# An antibody Fv against a Hymenobacter ferredoxin-domain protein

The surface covered by this antibody Fv was largely helical, edged by strands and loops, and it mixed charged, polar and hydrophobic side chains. It belonged to a (2Fe-2S) ferredoxin domain-containing protein from an unclassified Hymenobacter. Every structure and binding effect described here was computed, not measured.

Target sequence: MSDRHVFVCTNQKSGVGGDVAKALKKELKAQGVKSVVVEGDEVHTRIQTCNCLDRCKHCKKGPGAALVIYPAGVYFNNAQPKDAARIVHALANGLFLEK

Starting design: VH: QVQLTESGPGLVAPSQSLSITCTVSGFSLTRYHVHWVRQPPGKGLEWLVVIWSDGSTHYNSALKSRLSISKDNSKSQVFLKMNSLQTDDTAMYYCARLTDLDYWGQGTTLTVSS VL: DIELTQSPATLSVTPGDSVSLSCRASQSIKDLLHWYQQKSHESPRLLIKYADELESGIPSRFSGSGSGTDFTLSINSVETEDFGMYFCQQVYRLRKTFGGGTKLEIK

Here is the predicted structure of the unmutated complex.
Amino acid sequence: MSDRHVFVCTNQKSGVGGDVAKALKKELKAQGVKSVVVEGDEVHTRIQTCNCLDRCKHCKKGPGAALVIYPAGVYFNNAQPKDAARIVHALANGLFLEK
Amino acid sequence: QVQLTESGPGLVAPSQSLSITCTVSGFSLTRYHVHWVRQPPGKGLEWLVVIWSDGSTHYNSALKSRLSISKDNSKSQVFLKMNSLQTDDTAMYYCARLTDLDYWGQGTTLTVSS
Amino acid sequence: DIELTQSPATLSVTPGDSVSLSCRASQSIKDLLHWYQQKSHESPRLLIKYADELESGIPSRFSGSGSGTDFTLSINSVETEDFGMYFCQQVYRLRKTFGGGTKLEIK
């Protein structure tokens, strides 16, 4: 099992991407879901920042940060620090955006 | 229509093992998670374990050493096993869908008695 | 573990009364709390998710409020079908926990 990654885009000039990344890390710890055990293996969730040089369309969907979760390939748009609890909850409990 | 149905042995002697099956219909185990929750007679609800759509699991730490969950996606079945049964494991056992627990089975009663 | 304390343990009312049930968490769970109804000999039924989001098919006389540690389930004008047990559940941690329940009974 590979680790789970959340990449938070820092393209927004406000710095909201950095703030969202910090809030996500705090919530992973607070909800106790920084790591889980899958088939005997410890799997970690990692929060990382990136600069989307391809001008990801997700950054244009509001003033908040865009982020993507791997390996699932799920995107969230317009994230604010206050959304971190719901995002971590969704990630930890497998409640991905479905379409 | 979404349905979950538990089936199990009913009566089991102490120190033996429980095996119960949750059979689901109306949704796919590859897209939805299933939880097990128990309720001792006249008491509240106790969450036991979840198996997520991707096969990952998380157990109630108080019971982890005695619990095992697995599933067969193609048969739409989730399997719960509990070892070393004691009389205080007597309860109604439910399977339920998703973290929201929006659909519950009708439950299956387990009585642990000599 | 996050403990959920429900009060009162029993609430005796006449149909038509409006009531509020309390659930208090031992630490902040933000809005990650669900409410369930369980009638005698039935499985629990989801009423409210995420503190205040009414589940589809649940009558509008039910509502929820609160965040952090203090949560309330409200029933406007209790009907005879509403008597039974009510449980809160935190979904903040992977290990889910339920409150001890409030019994709503006819006076």

Binder residues carry the label VH or VL, and numbering runs sequentially along each chain. Each candidate was built on and compared with the incumbent, the best design up to that point.

## The VL loops and the target helices

Candidate 1 changed VL K to N at position 30 and L to F at position 94, and predicted affinity decreased sharply. VL K30 had formed a salt bridge with target E27, while VL L94 had rested on target V33. Lost charge or added bulk could have been responsible, but the candidate could not be placed reliably.

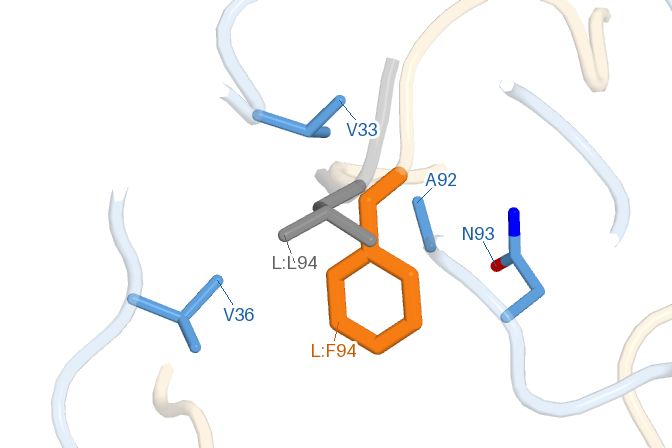
VL L to F at position 94, overlaid on the earlier pose, with the old side chain gray, the new one orange and target V33, V36, A92 and N93 blue. Only one of the repeated predictions is pictured each time, with dashes for its possible hydrogen bonds; the description keeps to bonds found in a majority of the models.

Candidate 2, with VL Y to M at position 50 and V to I at position 91, was predicted to bind far worse. VL Y50 had lain against target R86 and H89, hydrogen bonding to the histidine, which VL V91 also held through its backbone. No trustworthy pose emerged. Methionine lacked the ring and hydroxyl, and isoleucine may have crowded the site.

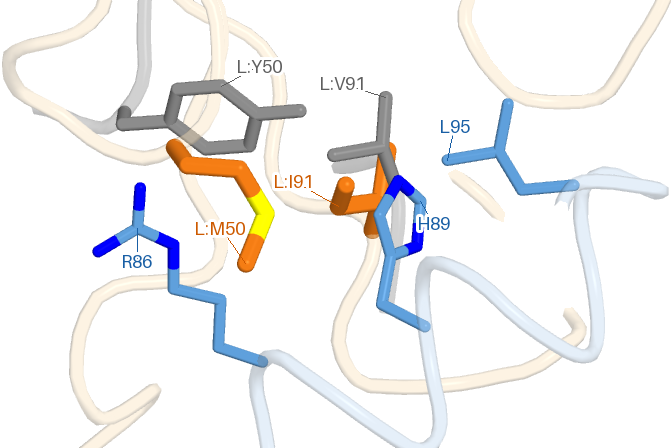
VL Y to M at position 50 and V to I at position 91, beside target R86 and H89.

Candidate 3 paired VH R to H at position 31 with VL Y to I at position 50, and was expected to be a much weaker binder. Its contacts were uncertain, but a short, mostly neutral histidine was unlikely to keep the salt bridge from VH R31 to target E98, and isoleucine offered target H89 no aromatic face.

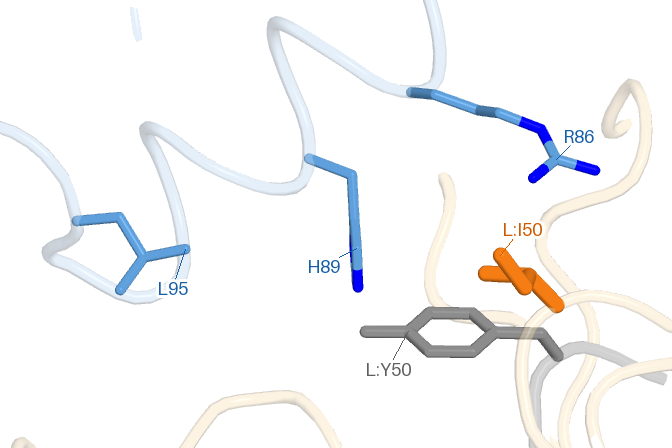
VL Y to I at position 50, with target R86, H89 and L95.

## The VH loops around target N93

In candidate 4, VH H to Y at position 33 and T to L at position 99 were together computed to be highly unfavorable. Both original residues had touched target N93, with VH H33 hydrogen bonding to its backbone. The larger replacements perhaps overfilled that space, although no dependable pose showed it.

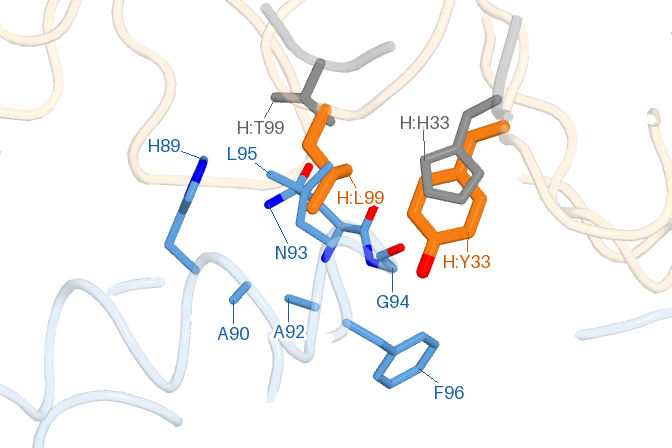
VH H to Y at position 33 and T to L at position 99, overlaid on the earlier pose near target H89, N93 and L95.

Candidate 5 carried VH W to R at position 52 and D to S at position 54. Predicted affinity decreased greatly. The pair removed a ring that had leaned on target N93 and a salt bridge to target R4. The new arrangement was unresolved, but the loop had become more positive near that arginine, a possible source of repulsion.

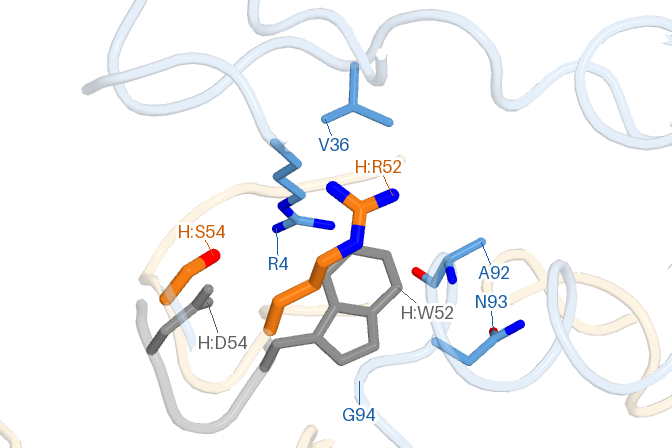
VH W to R at position 52 and D to S at position 54, overlaid on the earlier pose near target R4 and N93.

With VH T to N at position 99 and VL Y to I at position 92, candidate 6 was predicted to bind worse. VH T99 had touched target N93, while VL Y92 had hydrogen bonded to target E27 and covered A30 and Q31. Isoleucine could not supply that bond, but without a reliable pose the asparagine's role stayed unclear.

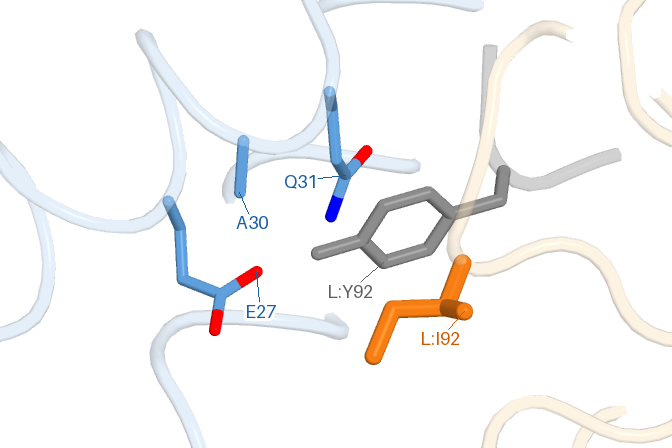
VL Y to I at position 92, facing target E27, A30 and Q31.

Candidate 7 changed VH L to N at position 98 and T to V at position 99. It was expected to be a stronger binder and replaced the starting design as the incumbent. Neither residue at VH position 98 touched the target consistently. Valine, threonine's shape with a methyl in place of the hydroxyl, kept the contact with target N93 and added H89. That packing plausibly helped, though the mutations were not tested apart.

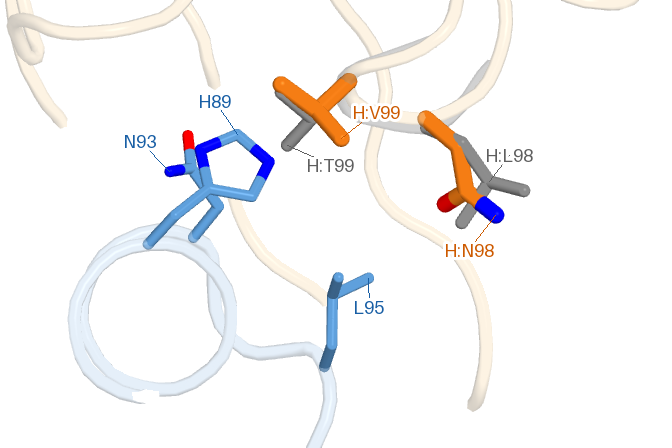
VH L to N at position 98 and T to V at position 99, with target H89, N93 and L95.

## Both chains around target H89 and the rim

Predicted affinity decreased steeply for candidate 8, which combined VH V to S at position 99 with VL L to D at position 32. Both hydrophobic residues had nestled against target H89. Smaller, polar replacements probably stripped away that cover, though their positions could not be established.

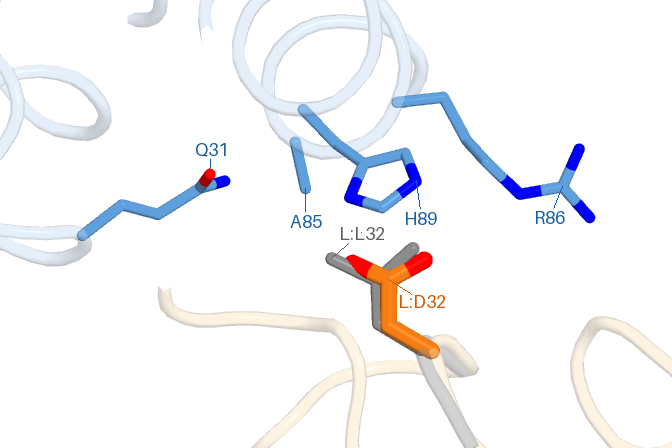
VL L to D at position 32, overlaid on the earlier pose near target R86 and H89.

Candidate 9, VH D to E at position 54 with VL Y to I at position 92, was predicted to bind much worse. In the incumbent, VH D54 lay against target L97. Glutamate kept the charge but added length, and the tyrosine's bond to target E27 was again forfeited. No credible pose separated these possible causes.

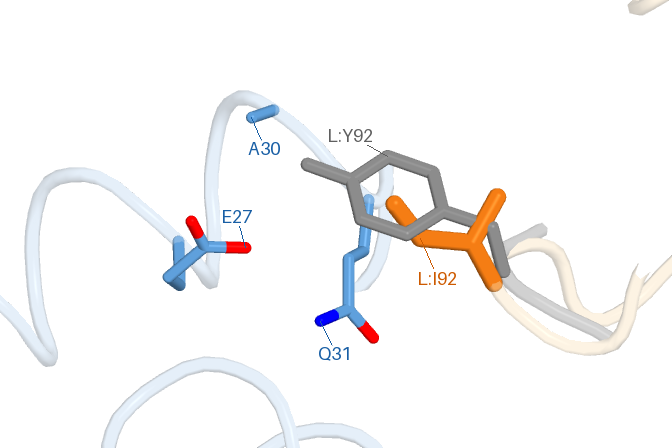
VL Y to I at position 92, overlaid on the earlier pose near target E27, A30 and Q31.

Candidate 10 brought VH W to H at position 52 and VL Y to A at position 50, a pair computed to be strongly unfavorable. The tryptophan had hydrogen bonded to the backbone of target N93, and the tyrosine had covered target R86 and H89. The complex was poorly defined, but shrinking both presumably cost packing surface.

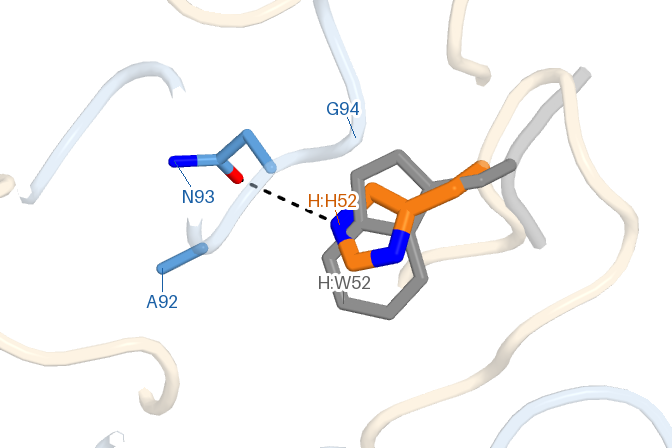
VH W to H at position 52, beside target A92, N93 and G94.

Candidate 11 introduced VH R to M at position 31 and VL Y to L at position 50, and was expected to be a far weaker binder. It had no settled pose. Its nonpolar side chains could reproduce neither the salt bridge to target E98 nor the hydroxyl's bond to target H89.

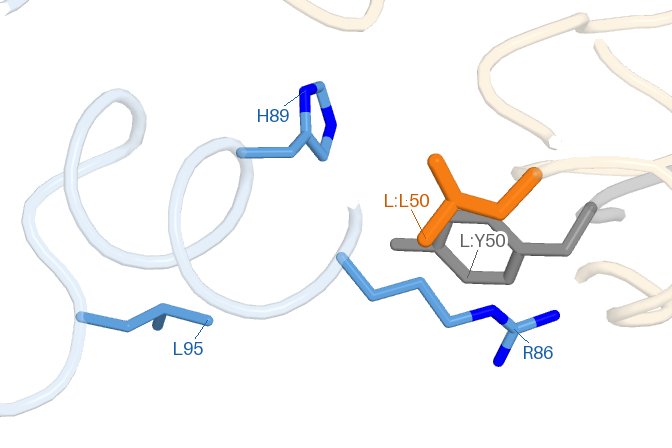
VL Y to L at position 50, with target R86, H89 and L95.

For candidate 12, VH V to H at position 99 and VL L to R at position 32, predicted affinity decreased markedly. Two nonpolar neighbors of target H89 became larger and more polar, and the arginine may also have repelled target R86. The model was too uncertain to confirm either idea.

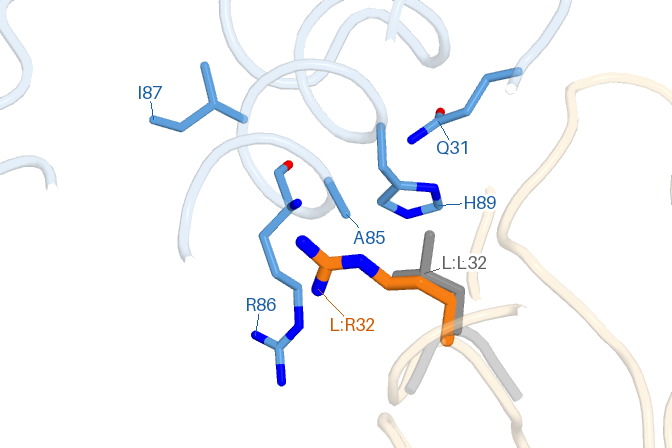
VL L to R at position 32, overlaid on the earlier pose near target R86 and H89.

Candidate 13 joined VH V to P at position 99 with VL Y to F at position 92 and was predicted to bind far worse. Phenylalanine kept the ring but lacked the hydroxyl that had reached target E27, while proline may have distorted the loop beside target H89 and N93. The new contacts remained undetermined.

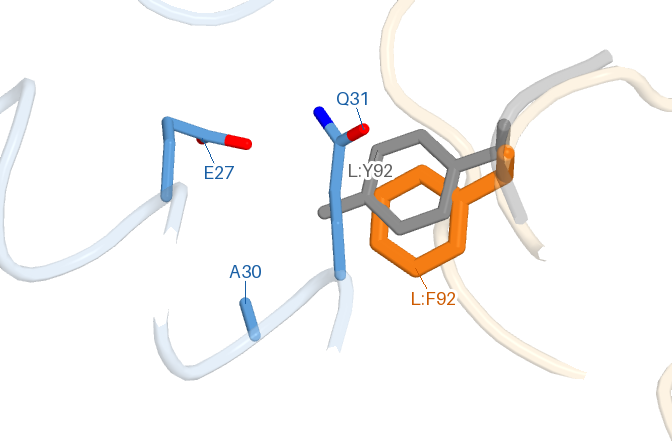
VL Y to F at position 92, facing target E27, A30 and Q31.

In candidate 14, VH V to S at position 99 plus VL L to M at position 94 was computed to be very unfavorable. Serine kept target N93 but lost H89, and methionine kept target V33 but lost A92. Thinner packing at either site could have explained the result.

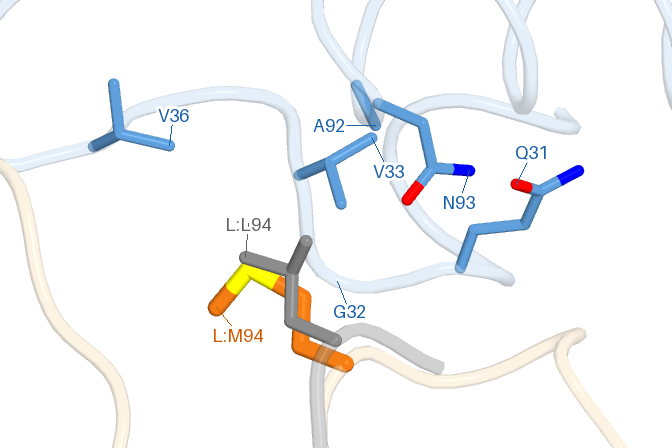
VL L to M at position 94, near target V33, V36 and A92.

## Target H89 and the nearby backbone

Candidate 15 changed VH D to G at position 54 and VL V to T at position 91. Predicted affinity was essentially unchanged, and the incumbent stayed. Glycine gave up target L97 and only grazed E39. Threonine kept the backbone bond to target H89 and added a side-chain hydrogen bond, while VL Y50 lost its own, so gains and losses may have canceled.

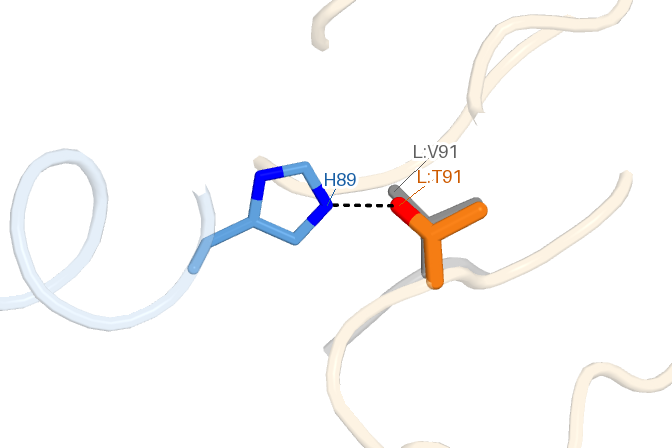
VL V to T at position 91, beside target H89.

Candidate 16 combined VH W to R at position 52 with VL V to T at position 91. It was predicted to bind far better and became the incumbent. Arginine hydrogen bonded to the backbone of target A92, where tryptophan had used N93, and threonine again took over from VL Y50 in bonding to target H89. Elsewhere, VH H33 traded its bond to the target N93 backbone for packing against L97, VH R31 gained a bond to the backbone of target E98, and VH N98 also bonded to that glutamate.

Both mutations had appeared before without a gain, each alongside a replacement of VH D54. Their value therefore seemed to depend on context, perhaps on each other or on keeping that aspartate.

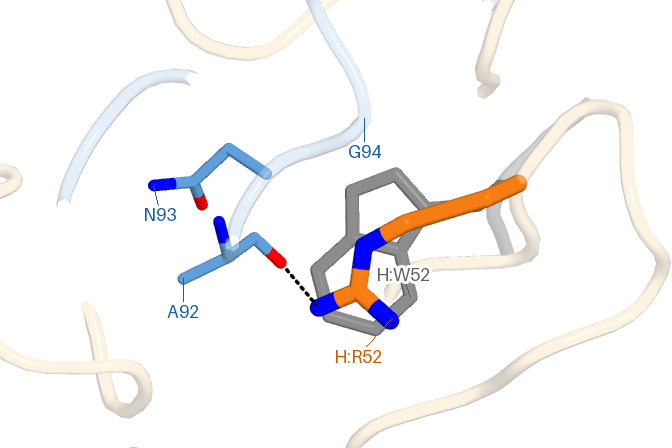
VH W to R at position 52, with target A92, N93 and G94.

Candidate 17, with VL Y to Q at position 50 and T to R at position 91, was expected to be a much weaker binder. It removed the ring over target R86 and H89 and the threonine bonded to that histidine. No convincing pose was found, and arginine was plausibly too long for the site.

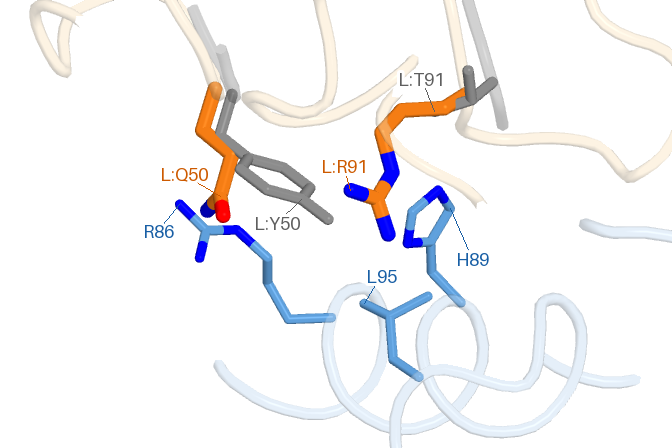
VL Y to Q at position 50 and T to R at position 91, overlaid on the earlier pose near target R86 and H89.

## The whole interface

Candidate 16 was the best design overall, predicted to bind far better than the start. It carried VH R52, N98 and V99, together with VL T91.

Final design: VH: QVQLTESGPGLVAPSQSLSITCTVSGFSLTRYHVHWVRQPPGKGLEWLVVIRSDGSTHYNSALKSRLSISKDNSKSQVFLKMNSLQTDDTAMYYCARNVDLDYWGQGTTLTVSS VL: DIELTQSPATLSVTPGDSVSLSCRASQSIKDLLHWYQQKSHESPRLLIKYADELESGIPSRFSGSGSGTDFTLSINSVETEDFGMYFCQQTYRLRKTFGGGTKLEIK

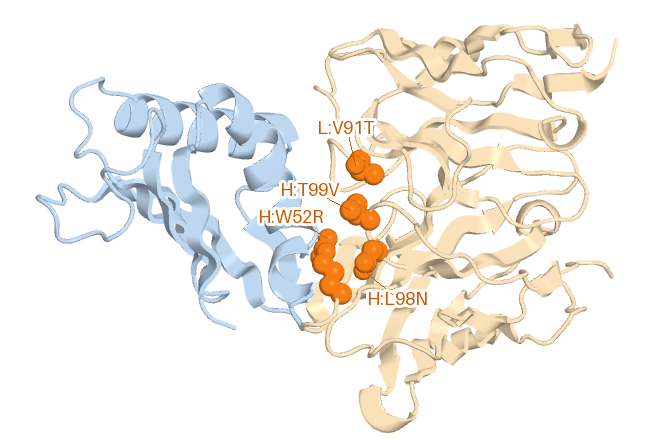
The final complex, with the target pale blue, the binder pale orange and the mutated side chains as orange spheres.

The predictions favored a snug enclosure for target H89: aromatic VL Y50, aliphatic VL L32 and VH V99, and small, hydrogen-bonding VL T91. Nearby, they favored VH R52 reaching the target A92 backbone, with VH D54 retained, and polar VH R31 and N98 engaging target E98. Around the rim, the preferred design kept VL K30 and Y92 at target E27, acidic VL D31 and E53 at target R86, and hydrophobic VL L94 on target V33.

Because mutations came in pairs, individual verdicts remained tentative. Within that limit, the predictions argued against replacing the tyrosines at VL positions 50 and 92, putting charge at VL position 32, enlarging VL position 91, or moving away from a compact, branched side chain at VH position 99.